The chemical problem at this site was how to cover nonpolar side chains while accommodating the charged groups and backbone around them. The target, a SnoaL-like domain-containing protein from Pseudomonadota, mixed phenylalanines with acidic residues where its N-terminal segment and first helix lay beside a strand and loop. The binder was a nanobody.

Target sequence: MLSRAFAEEFANDWLSAWNDRDIDRILSHYADDVVFHSPRIALVMENDATTVRGKKALQAYWTEALSRARSLFFAIDNVLVGSDAVTILYTNHREEKVAETFIFNEDGEVSLSIAAYGPA

Starting nanobody: EVQLLESGGGEVQPGGSLRLSCAASGFRIRFFLMSWYRQAPGKQREWVSHIYPFGSTEYAESVKGRFTISRDNAKNTLYLQMSSLRAEDTAVYYCARHDMYDPNDPDVWGQGTLVTVKP

This is the structural model for those sequences.
Amino acid sequence: MLSRAFAEEFANDWLSAWNDRDIDRILSHYADDVVFHSPRIALVMENDATTVRGKKALQAYWTEALSRARSLFFAIDNVLVGSDAVTILYTNHREEKVAETFIFNEDGEVSLSIAAYGPA
Amino acid sequence: EVQLLESGGGEVQPGGSLRLSCAASGFRIRFFLMSWYRQAPGKQREWVSHIYPFGSTEYAESVKGRFTISRDNAKNTLYLQMSSLRAEDTAVYYCARHDMYDPNDPDVWGQGTLVTVKP
């Protein structure tokens, strides 16, 4: 179980780390064995992958994603609290609505994350 | 079962120091707003300090600069380092976890540990 206080602090730090383009601060939230799902992985990696497994692979993926997104900016819309999960609703620099869900392990690190995009 | 157990209280001279501990079980303190309260004889329980999940802290004006809240997430333990103690600090000190949905409301309390500052 996690609290709203945790969820709100996580969301604020996570968003500010992305907006600062601080990849080390972003990754500090994640477990070494994290699994990340996104429909955008295939676009960035120029392949057909929808999943990145492990913190090292995630670092490589996000390094590439940041190099391609020169004007990246996320604006928080809301923070939703699950029993062991946080969902951040945000708007990105392309004005797309994103729902990103994070599952936390007992140490407070993200072990699973799923990004879902709203209609264009 | 969710429990909080305070320890480290005792008698101390004015100007002295004590460190209180609060061992948590049944939940992870990493995920909650945690606090210390105290209750002097014949008085209402009063807030002393908060520590937020990501480490920011707040203190009652009466203890600022003298008390430090901290925690060890690996040991699942909350601490209160008290220094420059005064007679007015004599109280039973309670560890508290704040509610999952309402951070203004403690929902779990320890049994307390007595701190006595000798006159």

In the starting design, binder F31 and F32 in CDR1 met the target's N-terminal segment, Y52, P53 and F54 in CDR2 lay along the first helix, and M100 in CDR3 reached target M1 and R4. Numbering runs sequentially along each chain and follows no antibody scheme. All structures and binding effects here came from computation, not measurement. Each candidate was made from the best design so far and compared with it.

## Candidate 1: P53L

My read on P53L was a large predicted loss in affinity. The CDR2 proline had rested against target A5 and F6, whereas the leucine variant could not be placed confidently on the target. Proline is compact and restrains the backbone, so leucine may have crowded the helix or loosened the loop. The starting design stayed.

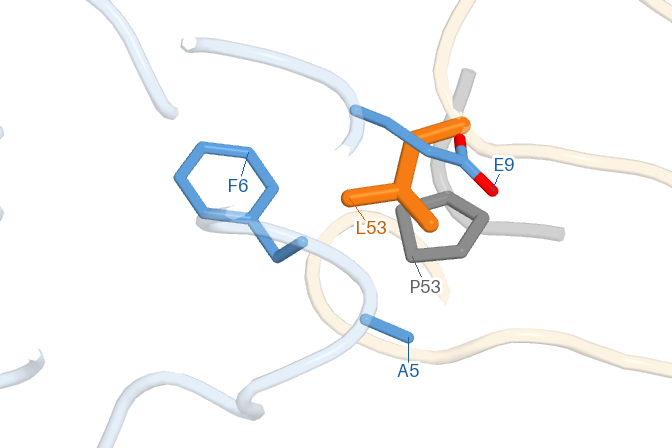
P53L is shown with the old side chain in gray, the new one in orange, and target A5, F6 and E9 in blue. Here and below, any dashes link polar atoms that lie close in one sampled model; the text goes by what most predictions agree on, which may be fewer bonds.

## Candidate 2: F54Q

For F54Q, computed binding fell far below that of the best design so far. In CDR2, F54 had contacted target F6, E9, F10 and H29, with its backbone hydrogen-bonded to E9. Glutamine gave no reliable arrangement, plausibly because a polar amide was a poor substitute for a ring among aromatic neighbours. F54 was kept.

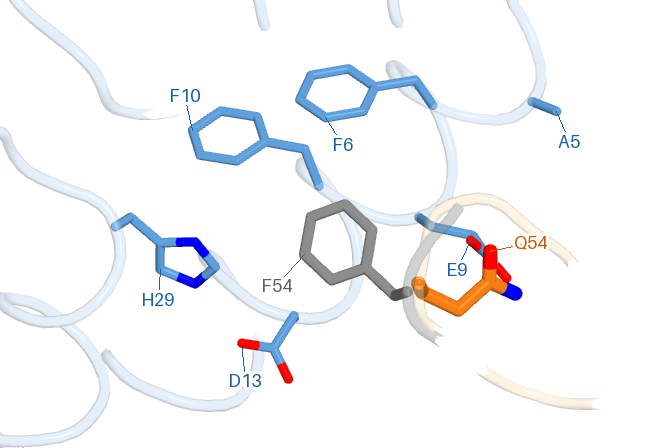
F54Q is laid onto the earlier design's pose beside target F6, E9, F10 and H29.

## Candidate 3: F31V

The F31V change severely compromised predicted affinity. Binder F31 had nestled among target L2, F6, F104, E106 and G108 while its backbone hydrogen-bonded to S3. With valine, the binding geometry became uncertain. Valine is also nonpolar, but was probably too short to span these residues, and it was not carried forward.

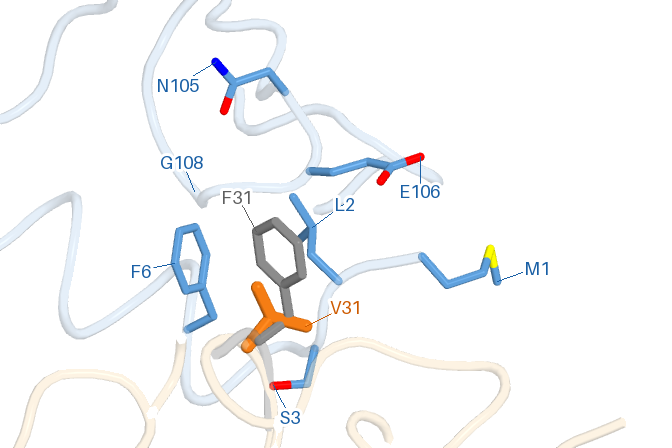
F31V is overlaid on the earlier design's pose near target L2, S3, F6, E106 and G108.

## Candidate 4: M100T

In the model, M100T made the binder stickier toward the target. The CDR3 methionine had lain against target M1 and shared a backbone hydrogen bond with R4, while threonine only grazed A5. Elsewhere, binder R30 gained contact with target D107 and a hydrogen bond to its backbone, binder D99 met target S3, and binder F31 lost touch with target E106.

Since threonine itself touched so little, the benefit may have come from this wider resettling. M100T was carried forward.

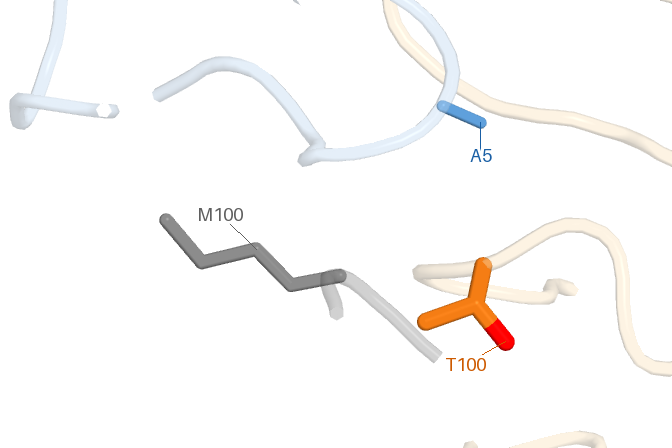
M100T is shown near target A5, with the old binder laid onto the new pose.

## Candidate 5: F32Q

I read F32Q as a loss in predicted affinity. The CDR1 ring had covered target M1 and S3, and glutamine instead hydrogen-bonded to the M1 backbone. Binder T100 gained a backbone hydrogen bond with target R4, but binder D99 lost its own bonds to R4 and its contact with S3. The new bonds apparently did not repay those losses, so F32 stayed.

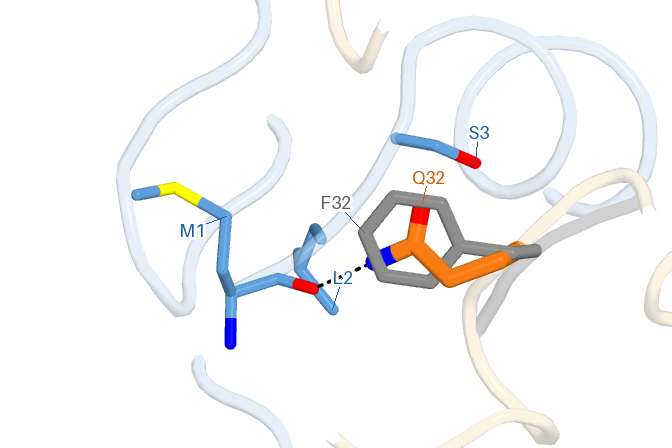
F32Q is shown beside target M1, L2 and S3.

## Candidate 6: F31Y

Modelled binding of F31Y showed a large loss relative to the best design so far. Tyrosine kept most of the phenylalanine's contacts and added hydrogen bonds to the backbone of target N105 and G108, but no longer touched F104. Its hydroxyl may have been costly to strip of water, or may have displaced the ring. Despite the added bonds, the change was dropped.

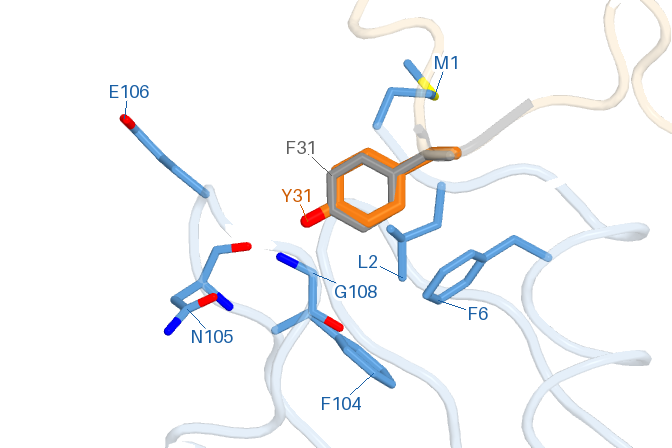
F31Y is shown among target L2, F6, F104, N105 and G108.

## Candidate 7: F54W

The F54W change was predicted to weaken affinity sharply. Where phenylalanine had fitted against target F6, E9, F10 and H29, tryptophan yielded no trustworthy placement. This suggested that aromatic character alone was insufficient and that the larger ring system did not fit. Phenylalanine remained.

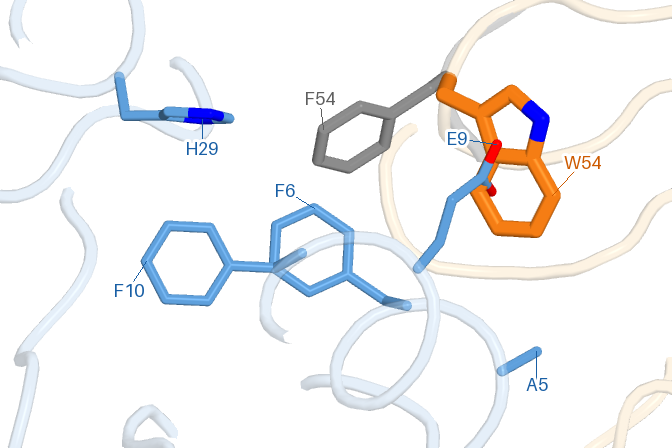
F54W is laid onto the earlier design's pose near target F6, E9, F10 and H29.

## Candidate 8: T100W

By computation, T100W left the binder about as sticky as before. Threonine had only brushed target A5, whereas tryptophan reached M1, S3 and V81 and made a backbone hydrogen bond with R4. Binder Y101 also gained contact and a hydrogen bond with target R4, but binder D99 lost its hold on S3 and R4. CDR3 seemed to have traded one set of interactions for a comparable one, and T100 was retained.

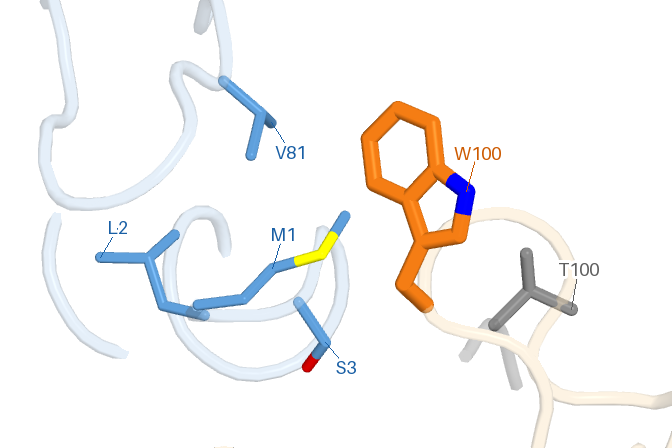
T100W is shown near target M1, L2, S3 and V81, with the old binder laid onto the new pose.

## Candidate 9: Y52N

My reading of Y52N was a drop in expected affinity. Both side chains at this CDR2 position only skimmed target E9. However, binder P53 lost contact with target A5, and hydrogen bonds disappeared between binder F54 and target E9 and between binder Y101 and target A5, although Y101 gained contact with E9. Tyrosine may therefore have helped position its neighbours, and it was kept.

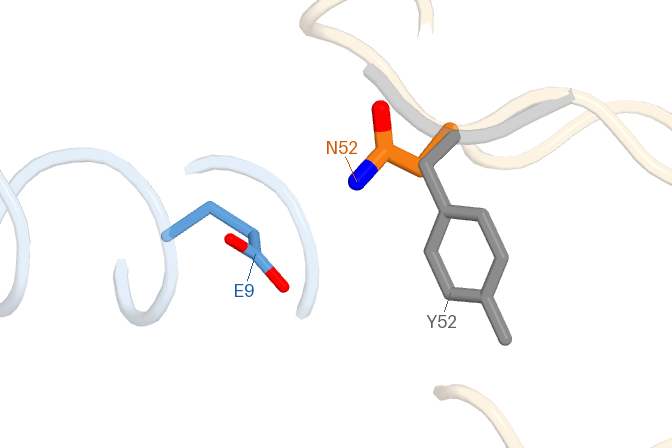
Y52N is shown next to target E9.

## Candidate 10: F54K

With F54K, predicted binding came out far behind the best design so far. The ring's contacts with target F6, E9, F10 and H29 gave way to an unresolved binding mode. Lysine might seem a natural partner for the target's acidic E9 and D13, but its charge and flexible chain probably could not replace a flat nonpolar surface. It was set aside.

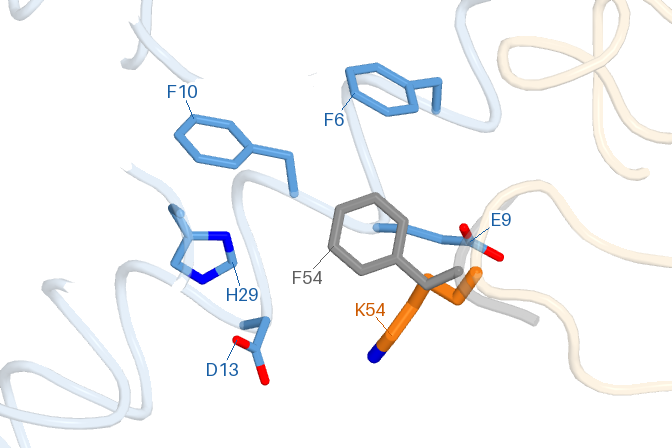
F54K is shown with target F6, E9, F10, D13 and H29.

## Candidate 11: F31A

The F31A change greatly reduced computed affinity and was discarded. Alanine removed the ring that had touched target L2, F6, F104 and G108, and no dependable complex emerged. Alanine could in principle make the same backbone hydrogen bonds to target S3, so the result pointed to the side chain as the likely anchor.

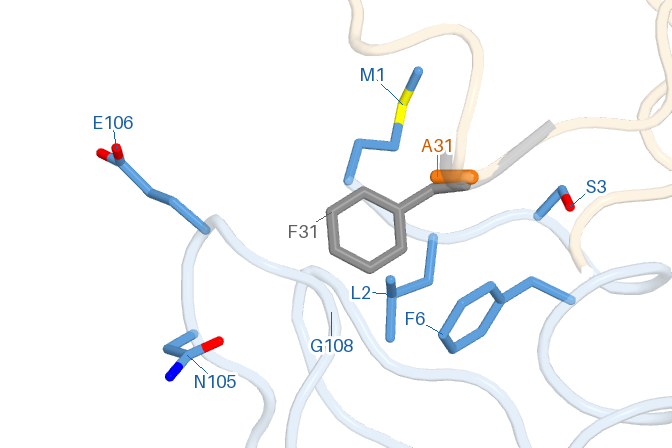
F31A is shown near target L2, S3, F6 and G108.

## Candidate 12: F31H

In the prediction, F31H rendered the binder far less sticky. Histidine offered a flat ring in place of the one lodged against target L2, F6, F104 and G108, yet the binder's position was left in doubt. The ring was probably too small and polar. Together with valine, tyrosine and alanine, it suggested a need for both the shape and the nonpolarity of F31, which stayed.

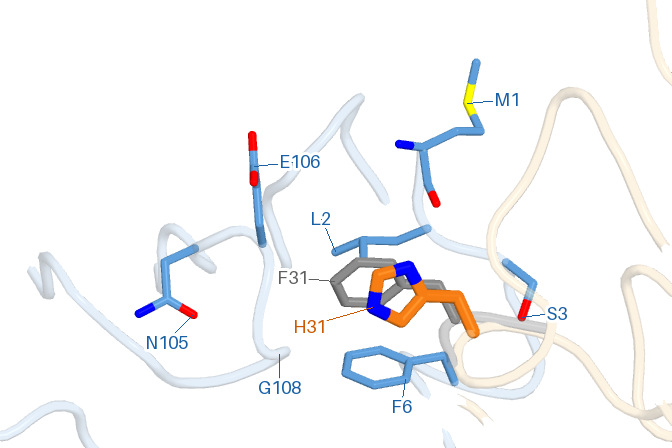
F31H is shown beside target L2, S3, F6 and G108.

## Candidate 13: P53Q

I read P53Q as a steep fall in modelled affinity. Proline had sat against target A5 and F6, while glutamine produced no convincing bound structure. A polar and a nonpolar replacement had now fared similarly, implying that compactness or backbone restraint mattered more than polarity. P53 was retained.

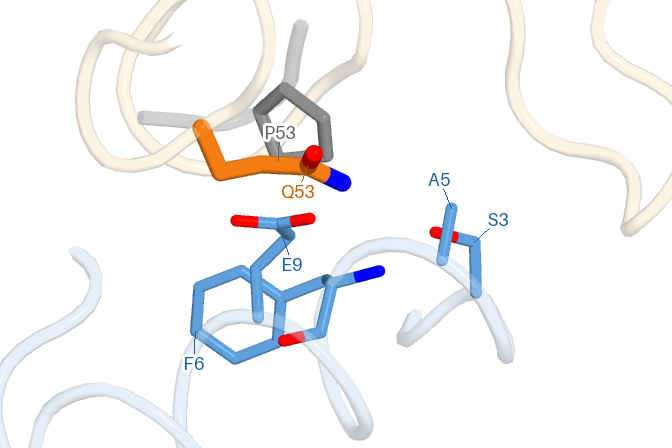
P53Q is shown with target S3, A5, F6 and E9.

## Candidate 14: P106A

For P106A, computed binding showed a gain over the best design so far. Neither proline nor alanine at this binder CDR3 position made lasting contact with the target, so the contacts did not explain the result. Removing proline's restraint may have let the loop settle differently. P106A was carried forward alongside M100T.

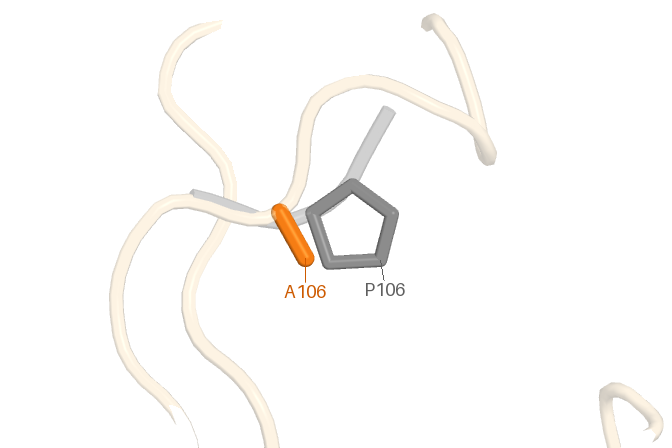
P106A is shown with no target residue close enough to be drawn.

## Candidate 15: F32M

The F32M change cut predicted affinity substantially and was not kept. Methionine preserved the contact with target M1 but gave up S3, and binder Y101 lost its hydrogen bond to the backbone of target A5. Glutamine had also lost S3, suggesting that a broad ring covered this segment better than a flexible chain of either polarity.

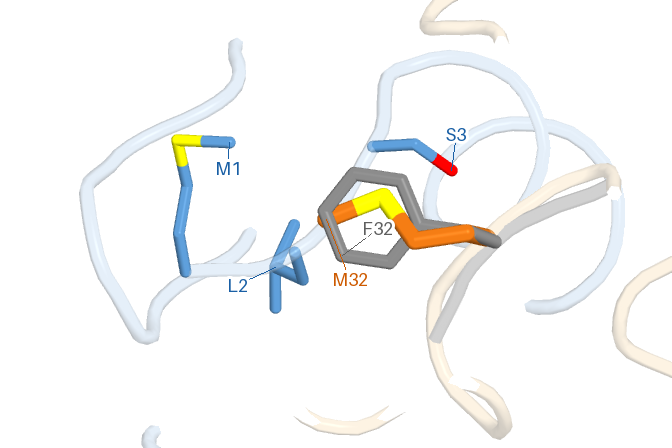
F32M is shown near target M1, L2 and S3.

## Candidate 16: L33P

As modelled, L33P made the binder stickier. The CDR1 leucine had had no consistent target contact, whereas proline rested on target A5. Binder P53 gained contact with target E9, and binder Y101 exchanged its hydrogen bond to the A5 backbone for one to E9. Proline may have supplied a small nonpolar surface while steadying the backbone beside binder F31 and F32. L33P joined M100T/P106A.

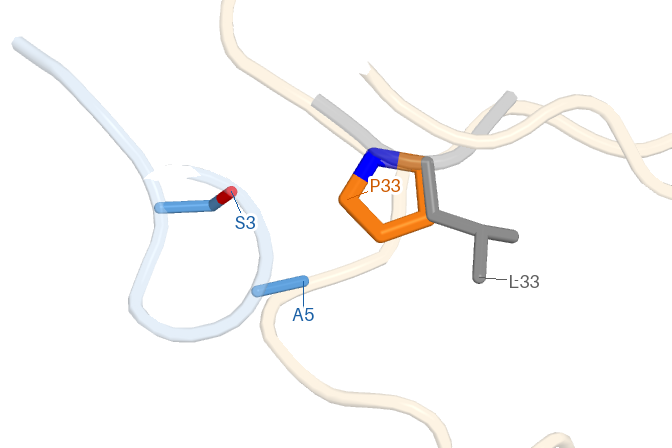
L33P is shown beside target S3 and A5.

## Candidate 17: R30Y

My read on R30Y was no real difference in predicted affinity. The CDR1 arginine had leaned on target D107 and hydrogen-bonded to its backbone. Tyrosine instead touched target F6 and G108, while binder F54 gained contact with target D13. The new packing apparently balanced what was lost at D107, and R30 stayed.

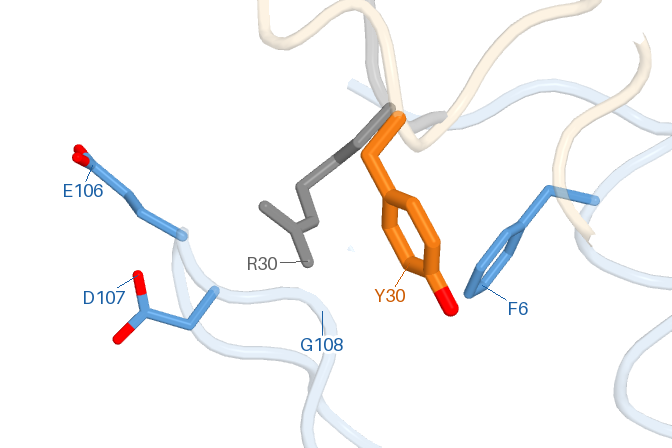
R30Y is shown with target F6, E106, D107 and G108.

## What the predictions favored

The best design overall was L33P/M100T/P106A, which had a confidently modelled interface and was predicted to bind far better than the starting nanobody.

Final sequence: EVQLLESGGGEVQPGGSLRLSCAASGFRIRFFPMSWYRQAPGKQREWVSHIYPFGSTEYAESVKGRFTISRDNAKNTLYLQMSSLRAEDTAVYYCARHDTYDPNDADVWGQGTLVTVKP

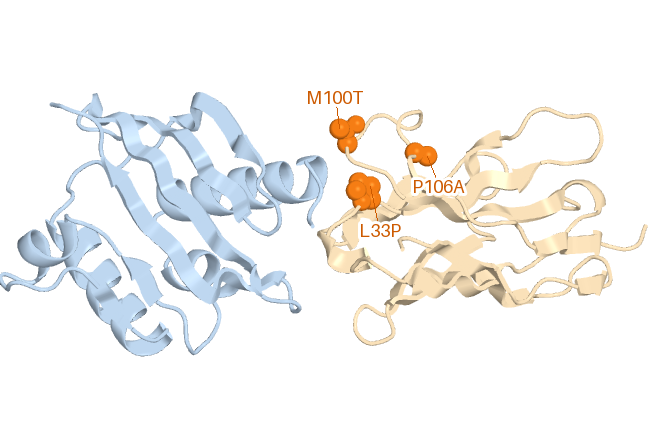
The whole final complex is shown with the target in pale blue, the binder in pale orange, and the L33P/M100T/P106A side chains as orange spheres.

Above all, the predictions favored a closely fitted nonpolar core around target F6. Binder F31 approached it alongside target L2, F104 and G108, binder F54 alongside target E9, F10 and H29, and the compact binder P53 alongside target A5. Every replacement tried at these three positions brought a large predicted loss. In supporting roles, the binder did better with F32 covering the target's N-terminus, P33 against target A5, and tyrosine rather than asparagine at position 52.

Hydrogen bonds surrounded this core, many involving backbone. In the final model they joined binder F31 to target S3, D99 to target R4 and A5, R30 to target D107, and both F54 and Y101 to target E9. Some binder positions allowed more freedom: position 30 accepted arginine or tyrosine, and position 100 favored threonine over methionine but took tryptophan about equally well. Binder position 106 favored alanine over proline without any steady target contact.

The predictions argued against shrinking, enlarging or adding polarity to binder F31 and F54, replacing P53 with a longer side chain, or exchanging F32 for a flexible one, even when the replacement offered a new hydrogen bond or a complementary charge.